# Reading a nanobody interface on 5-hydroxyisourate hydrolase

A lone arginine stands out at this site on amphibian 5-hydroxyisourate hydrolase, offering a positive charge on a surface built from strands and loops. The binder was a nanobody of 115 residues.

Target sequence: MSIGHQQLIQQHLQGTTESNQGMSEGSVNQLTTHVLNIAEGIPAKGLTMTLLRHDSTQGKWVQMSRSVTNEDGRCPGLLRGEALCAGTYQLRFDTGDYWKQMHKETFYPYVEIVFTITDLKQKYHVPLLLSPFSYTTYRGS

Starting nanobody: QLQLVESGGGLVQAGGSMRLSCAASRNVDFALAGWHRQAPGKQRELVAKIYIDTPSYADSVKGRFTISRDNTKNTVYLQMNSLKVEDTAVYYCAAYSLKEDDFYWGQGTQVTVSS

All structures and binding changes were computed, with none measured experimentally. Numbering runs sequentially along each chain and follows no antibody scheme. Each trial compared one binder mutation with the reference, meaning the best design up to that point.

## Trial 1: I52L

Binder Ile52, in CDR2, had no stable contact with the target. With I52L included, the binder was predicted to outbind the starting design, and it became the reference.

Leu52 made no stable contact either, but nearby binder Lys49 went from resting against target Ala39 to hydrogen bonding with its backbone. The benefit may have come indirectly, through an adjustment of CDR2.

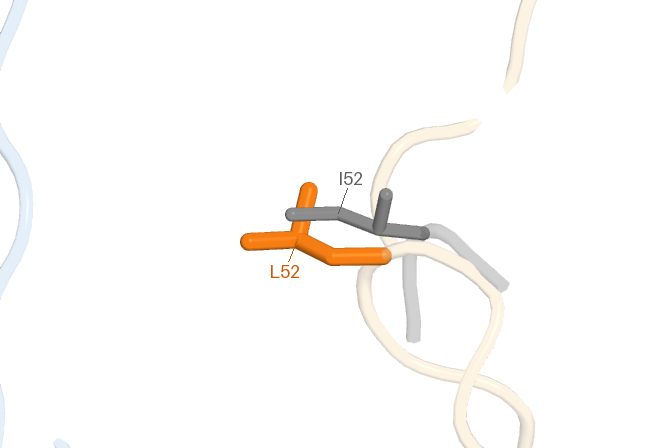
I52L is shown with the old side chain gray and the new one orange; target residues, blue in other close-ups, are too distant to appear. The close-ups each come from a single predicted structure, whose polar contacts are dashed; a bond that most other predictions lack is treated as absent in the text.

## Trial 2: Y96A

Binder Tyr96, in CDR3, lay against target His34 and Leu36 and hydrogen bonded to Tyr138. The prediction for Y96A was about the same binding, so the reference stayed.

Ala96 only grazed target Leu36, and binder Phe103 lost its contact with that residue. Meanwhile, binder Arg26 and Asn27 gained hydrogen bonds to the backbone of target Glu18, which may have offset the missing ring.

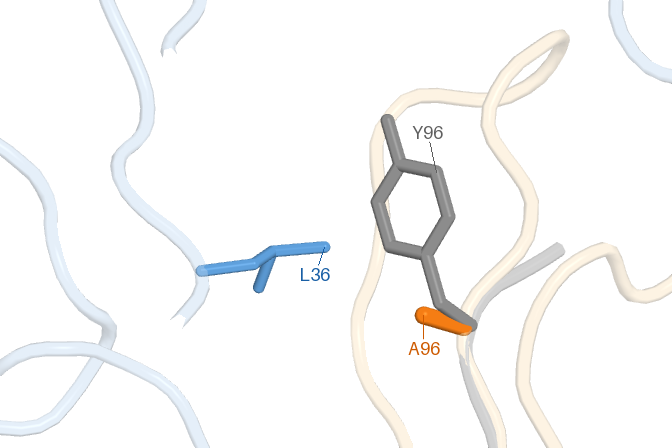
Y96A is shown beside target Leu36, with the old binder overlaid on the new pose.

## Trial 3: K49V

Binder Lys49, in CDR2, leaned on target Ile38 and hydrogen bonded to the backbones of Ile38 and Ala39. Once K49V was introduced, the modelled interaction weakened, and the mutation was dropped.

Val49 merely brushed the target from Ile38 to Gly41, although binder Leu32 gained contact with Ile38. A short side chain unable to donate hydrogen bonds probably could not replace lysine's hold on the backbone.

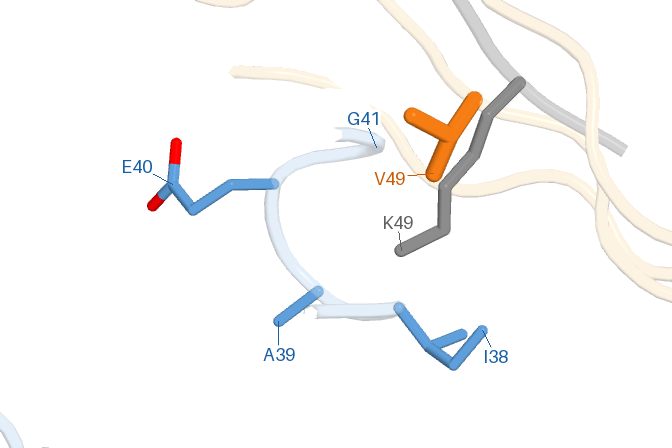
K49V is shown with target Ile38, Ala39, Glu40 and Gly41.

## Trial 4: F103V

Binder Phe103, in CDR3, nestled against target Leu36, Gly41, Ile42 and Pro43. For F103V, the model returned greatly impaired binding, and Phe103 stayed.

No reliable pose emerged, so new contacts could not be assigned. Glycine leaves room for a broad ring to approach the backbone, and valine was probably too small to cover this nonpolar patch.

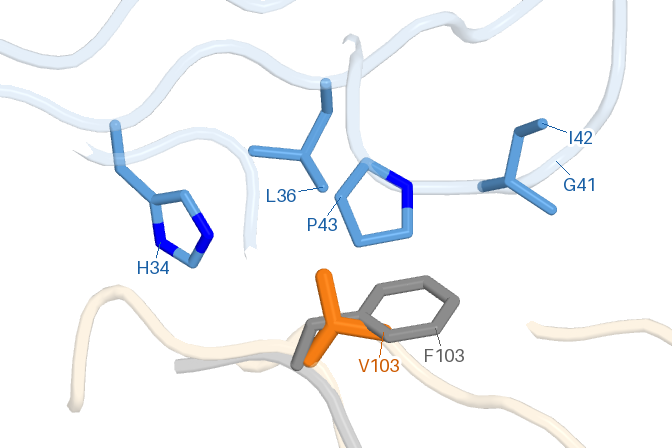
F103V is overlaid on the earlier pose, with target His34, Leu36, Gly41, Ile42 and Pro43.

## Trial 5: L98M

Binder Leu98, in CDR3, rested against target Tyr138. The model suggested that L98M enhanced recognition of the target, and the mutation joined I52L in the reference.

Met98 touched the same tyrosine, so the contacts alone did not explain the gain. Methionine is unbranched and carries a polarizable sulfur, which may have suited the aromatic ring better.

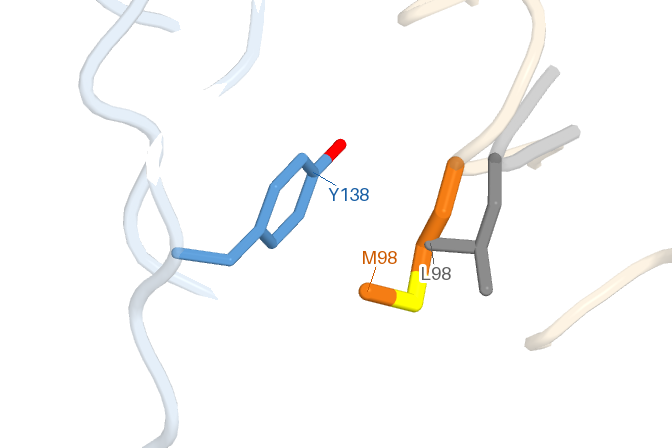
L98M is shown beside target Tyr138, with the old binder overlaid on the new pose.

## Trial 6: Y51K

Binder Tyr51, in CDR2, sat against target Ile38. The effect of Y51K was a large fall in predicted affinity, and it was not kept.

The variant could not be placed with confidence. Isoleucine offers a purely hydrocarbon side chain, for which a flexible, charged lysine was presumably a poorer partner than a flat ring.

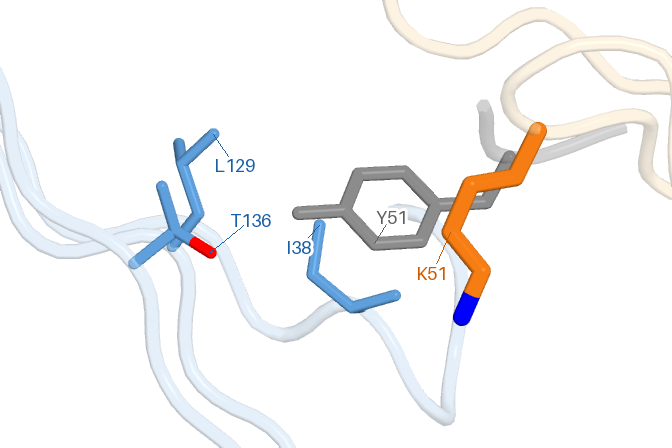
Y51K is overlaid on the earlier pose, with target Ile38, Leu129 and Thr136.

## Trial 7: Y96F

In the current reference, binder Tyr96 contacted target His34, Leu36 and Leu129 and hydrogen bonded to Tyr138. With Y96F in place, the binder was expected to track the reference closely, and tyrosine was retained.

Phe96 kept target Leu36 and Leu129 but lost His34 and the hydrogen bond. Binder Asp101 exchanged its bonds to target Tyr138 and Ser141 for bonds to His34 and His125 and a salt bridge with Arg74. The hydroxyl appeared dispensable, perhaps helped by this rearrangement.

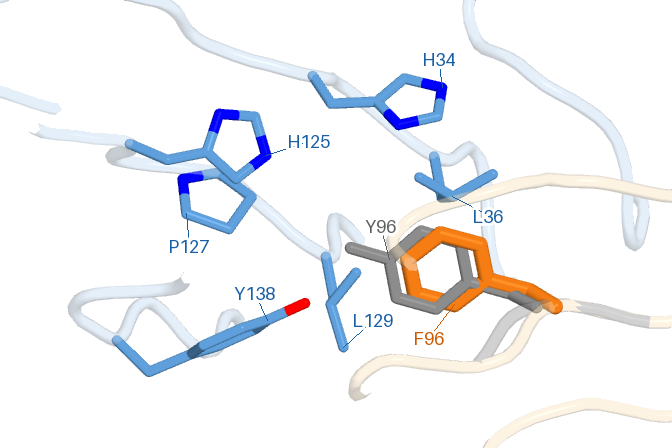
Y96F is shown among target His34, Leu36, Leu129 and Tyr138.

## Trial 8: M98E

Binder Met98 lay against target Tyr138. The prediction for M98E was poorer binding, so methionine remained.

Glu98 still reached Tyr138, which suggested a difference in chemistry. Bringing a carboxylate against an aromatic ring costs some of its hydration, probably with little return here.

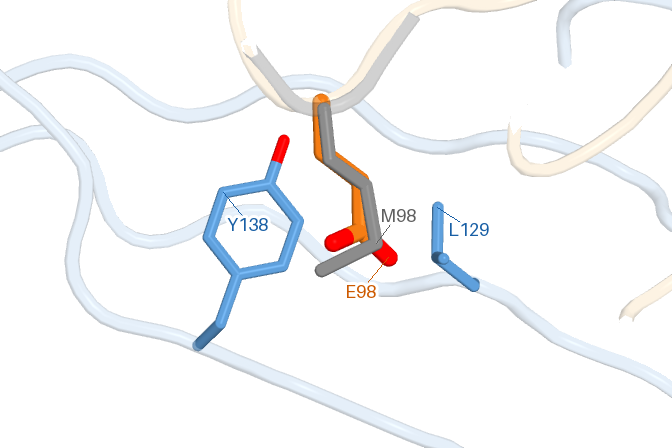
M98E is shown with target Leu129 and Tyr138.

## Trial 9: Y96L

Binder Tyr96 spanned target His34, Leu36 and Leu129 while bonding to Tyr138. Once Y96L was made, the computed interaction weakened sharply, and the reference was unchanged.

Leu96 retained only target Leu36. Lost contact could not be the whole explanation, because the smaller alanine had been tolerated. Leucine's branched shape may have fitted poorly, and it lacked the compensating contacts seen with alanine.

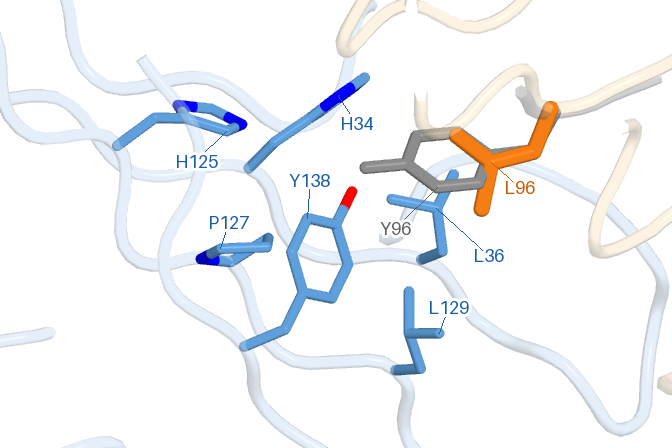
Y96L is shown among target His34, Leu36, Leu129 and Tyr138.

## Trial 10: L32Q

Binder Leu32, in CDR1, covered target Gly41. For L32Q, the model reported severely impaired binding, and leucine was kept.

Gln32 lay against target Ile38 instead. Binder His36 gained a hydrogen bond to the backbone of target Glu40, while binder Asp101 traded its bonds to target Tyr138 and Ser141 for His34. These changes apparently could not make up for losing the nonpolar cover over the glycine.

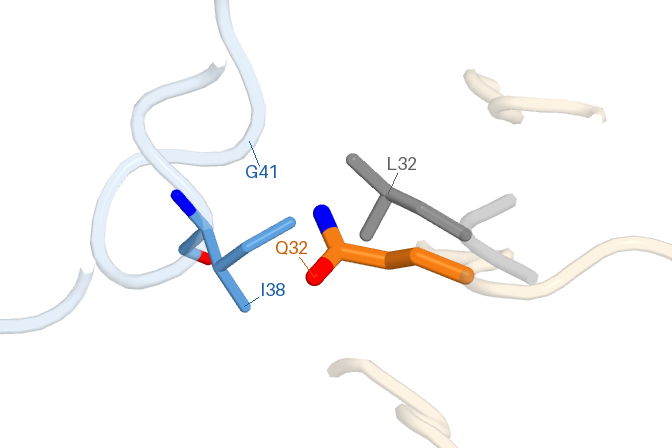
L32Q is shown with target Ile38 and Gly41.

## Trial 11: D101E

Binder Asp101, in CDR3, touched target His125 and hydrogen bonded to Tyr138 and the Ser141 backbone, while its own backbone bonded to target Arg74. The model suggested that D101E had little effect on recognition, so aspartate stayed.

Glu101 lost the Tyr138 bond, kept the others and reached target Gly140. The backbone of binder Met98 gained a bond to Tyr138, so the exchanges plausibly balanced out.

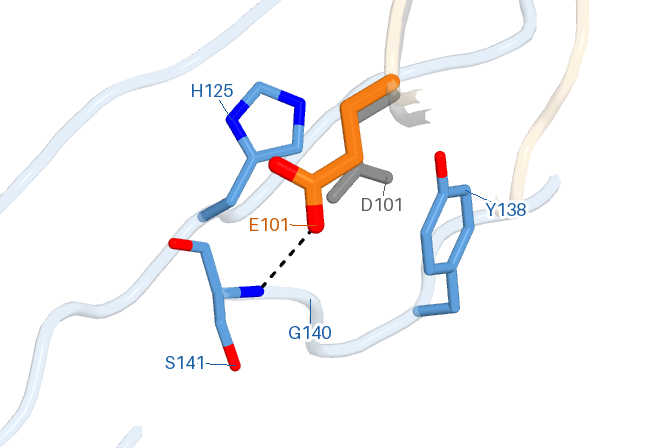
D101E is shown with target His125, Tyr138, Gly140 and Ser141.

## Trial 12: K49W

In this reference, binder Lys49 hydrogen bonded to the backbone of target Ile38. K49W lowered predicted affinity by a wide margin and was discarded.

Trp49 found no lasting contact, and the pose shifted. Binder Leu32 and His36 lost target Gly41, although binder Asp101 gained contacts with target His34 and Arg74. The bulky indole probably could not fit where the slender lysine had.

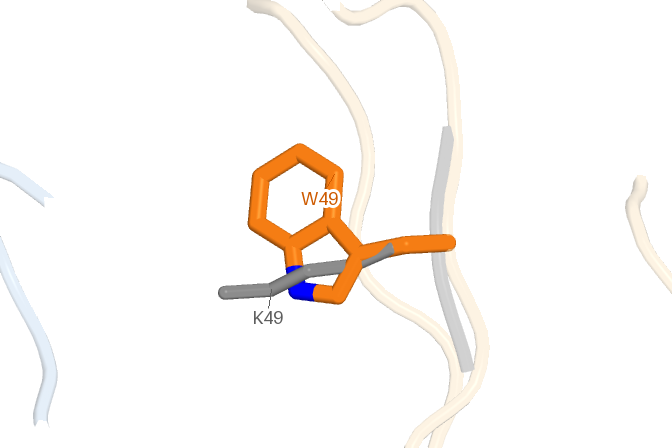
K49W is shown with the old binder overlaid on the new pose and no target residue near enough to draw.

## Trial 13: K49D

K49D reversed the charge of binder Lys49, which bonded to the target's Ile38 backbone. With this mutation included, the binder was predicted to fall far short of the reference, which stood.

The model gave no trustworthy pose. Aspartate is short and cannot ordinarily donate a hydrogen bond to a backbone carbonyl, and repulsion from target Glu40 may have added to the cost.

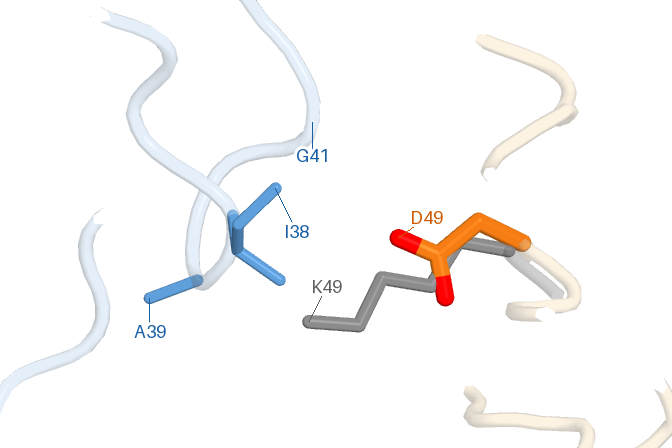
K49D is overlaid on the earlier pose, with target Ile38, Ala39 and Gly41.

## Trial 14: D102K

Binder Asp102, in CDR3, formed a salt bridge with target Arg74. D102K was computed to make the nanobody bind less well, and it was not carried forward.

Lys102 scarcely reached Arg74. Binder Met98 gained contacts with target Leu129 and Tyr138, and binder Asp101 switched from target Tyr138 and Ser141 to His34. Replacing an attractive charge pair with like charges was the likely cause of the loss.

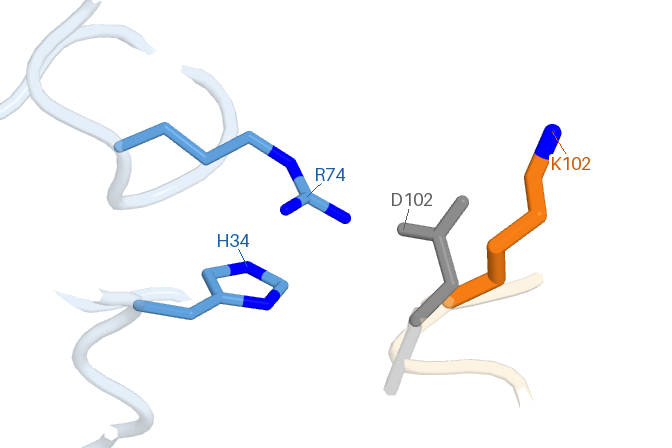
D102K is shown with target His34 and Arg74.

## Trial 15: K49Q

K49Q put a neutral amide where binder Lys49 had bonded to the target's Ile38 backbone. Once it was introduced, the predicted interaction became much weaker, and lysine stayed.

Gln49 only skimmed Ile38, and the pose moved. Binder Leu32 and His36 lost target Gly41, while new contacts included binder Leu32 with target Ile38 and binder Tyr51 with target Thr136. Glutamine can donate hydrogen bonds, so lysine's reach or charge probably mattered too.

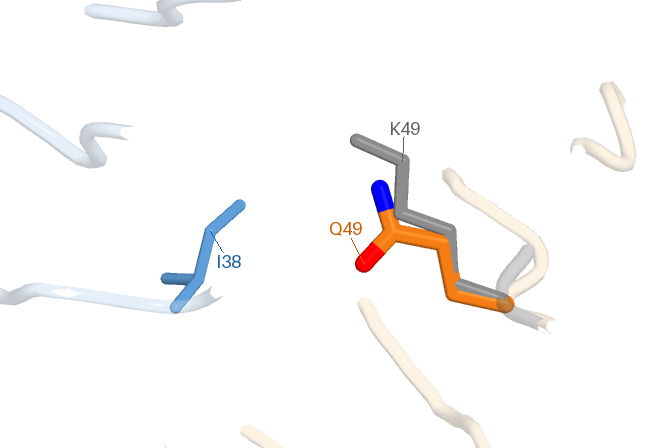
K49Q is shown beside target Ile38, with the old binder overlaid on the new pose.

## Trial 16: Y51L

Y51L replaced the ring of binder Tyr51, which met target Ile38, with an aliphatic side chain. The model's output was heavily impaired binding, and the mutation was set aside.

No dependable pose was obtained. Since both lysine and leucine fared badly, this position seemed to need something particular to tyrosine, perhaps its broad, flat shape.

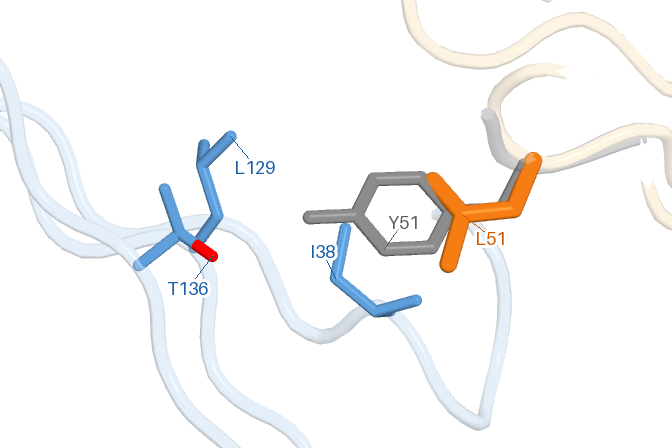
Y51L is overlaid on the earlier pose, with target Ile38, Leu129 and Thr136.

## Trial 17: Y96K

Binder Tyr96 rested on target His34, Leu36 and Leu129 and bonded to Tyr138. The model suggested that Y96K strongly hindered recognition, leaving the reference in place.

The variant's pose was too uncertain to interpret. Burying a charge beside the target's leucines was probably costly, a penalty that neither alanine nor phenylalanine would have paid.

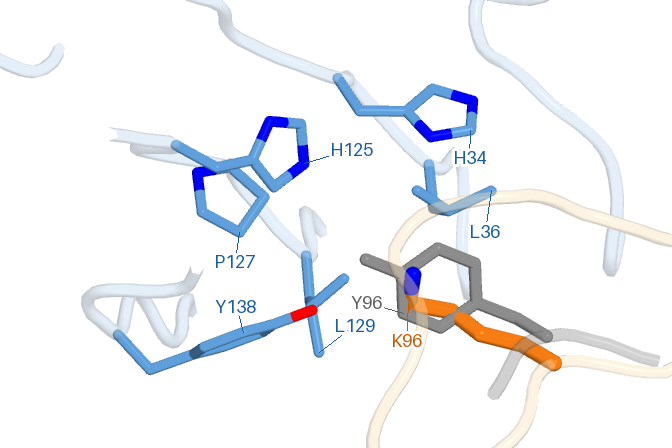
Y96K is overlaid on the earlier pose, with target His34, Leu36, Leu129 and Tyr138.

## Trial 18: K99R

Binder Lys99, in CDR3, made no persistent contact with the target. K99R left predicted affinity essentially unchanged and was not adopted.

Arg99 likewise found no steady partner. Exchanging one positive side chain for another at such a position presumably altered little at the interface.

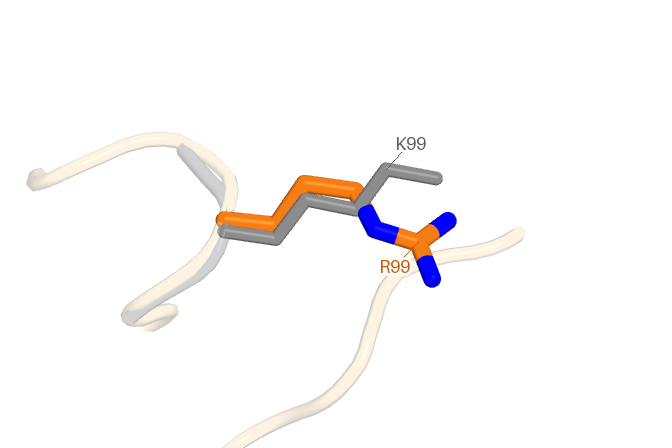
K99R is shown with no target residue near enough to draw.

## The final design and what the target favors

The best design carried I52L and L98M. It was predicted to bind far better than the start, and its interface was modelled with confidence.

Final nanobody: QLQLVESGGGLVQAGGSMRLSCAASRNVDFALAGWHRQAPGKQRELVAKIYLDTPSYADSVKGRFTISRDNTKNTVYLQMNSLKVEDTAVYYCAAYSMKEDDFYWGQGTQVTVSS

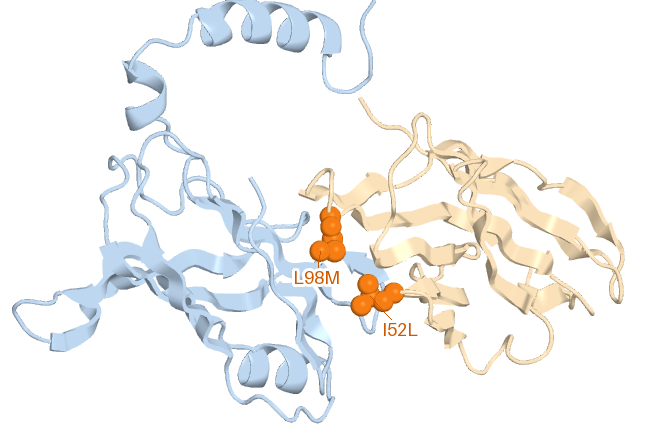
The final complex is shown with the target pale blue, the binder pale orange and the side chains changed by I52L and L98M as orange spheres.

The predictions favored nonpolar cover over the target from Leu36 to Pro43. Binder Phe103 lay across this patch, with binder Leu32 over target Gly41 and binder Tyr51 against target Ile38. The binder's framework residues His36, Leu46 and Trp105 met target Gly41, Glu40 and Ile42, respectively, but were not varied.

Among charged residues, the predictions favored binder Lys49 reaching the target's Ile38 backbone and binder Asp102 pairing with target Arg74. They also preferred methionine at binder position 98, against target Tyr138, and leucine at 52, despite its lack of direct contact. Position 96 accepted tyrosine, phenylalanine or, with new contacts elsewhere, alanine. Either acid served at 101, and lysine or arginine at 99.

In the binder, the predictions argued against replacing Lys49, giving up the rings at 51 or 103, or making 32 polar. They also disfavored leucine or lysine at 96, a negative charge at 98 and a positive charge at 102.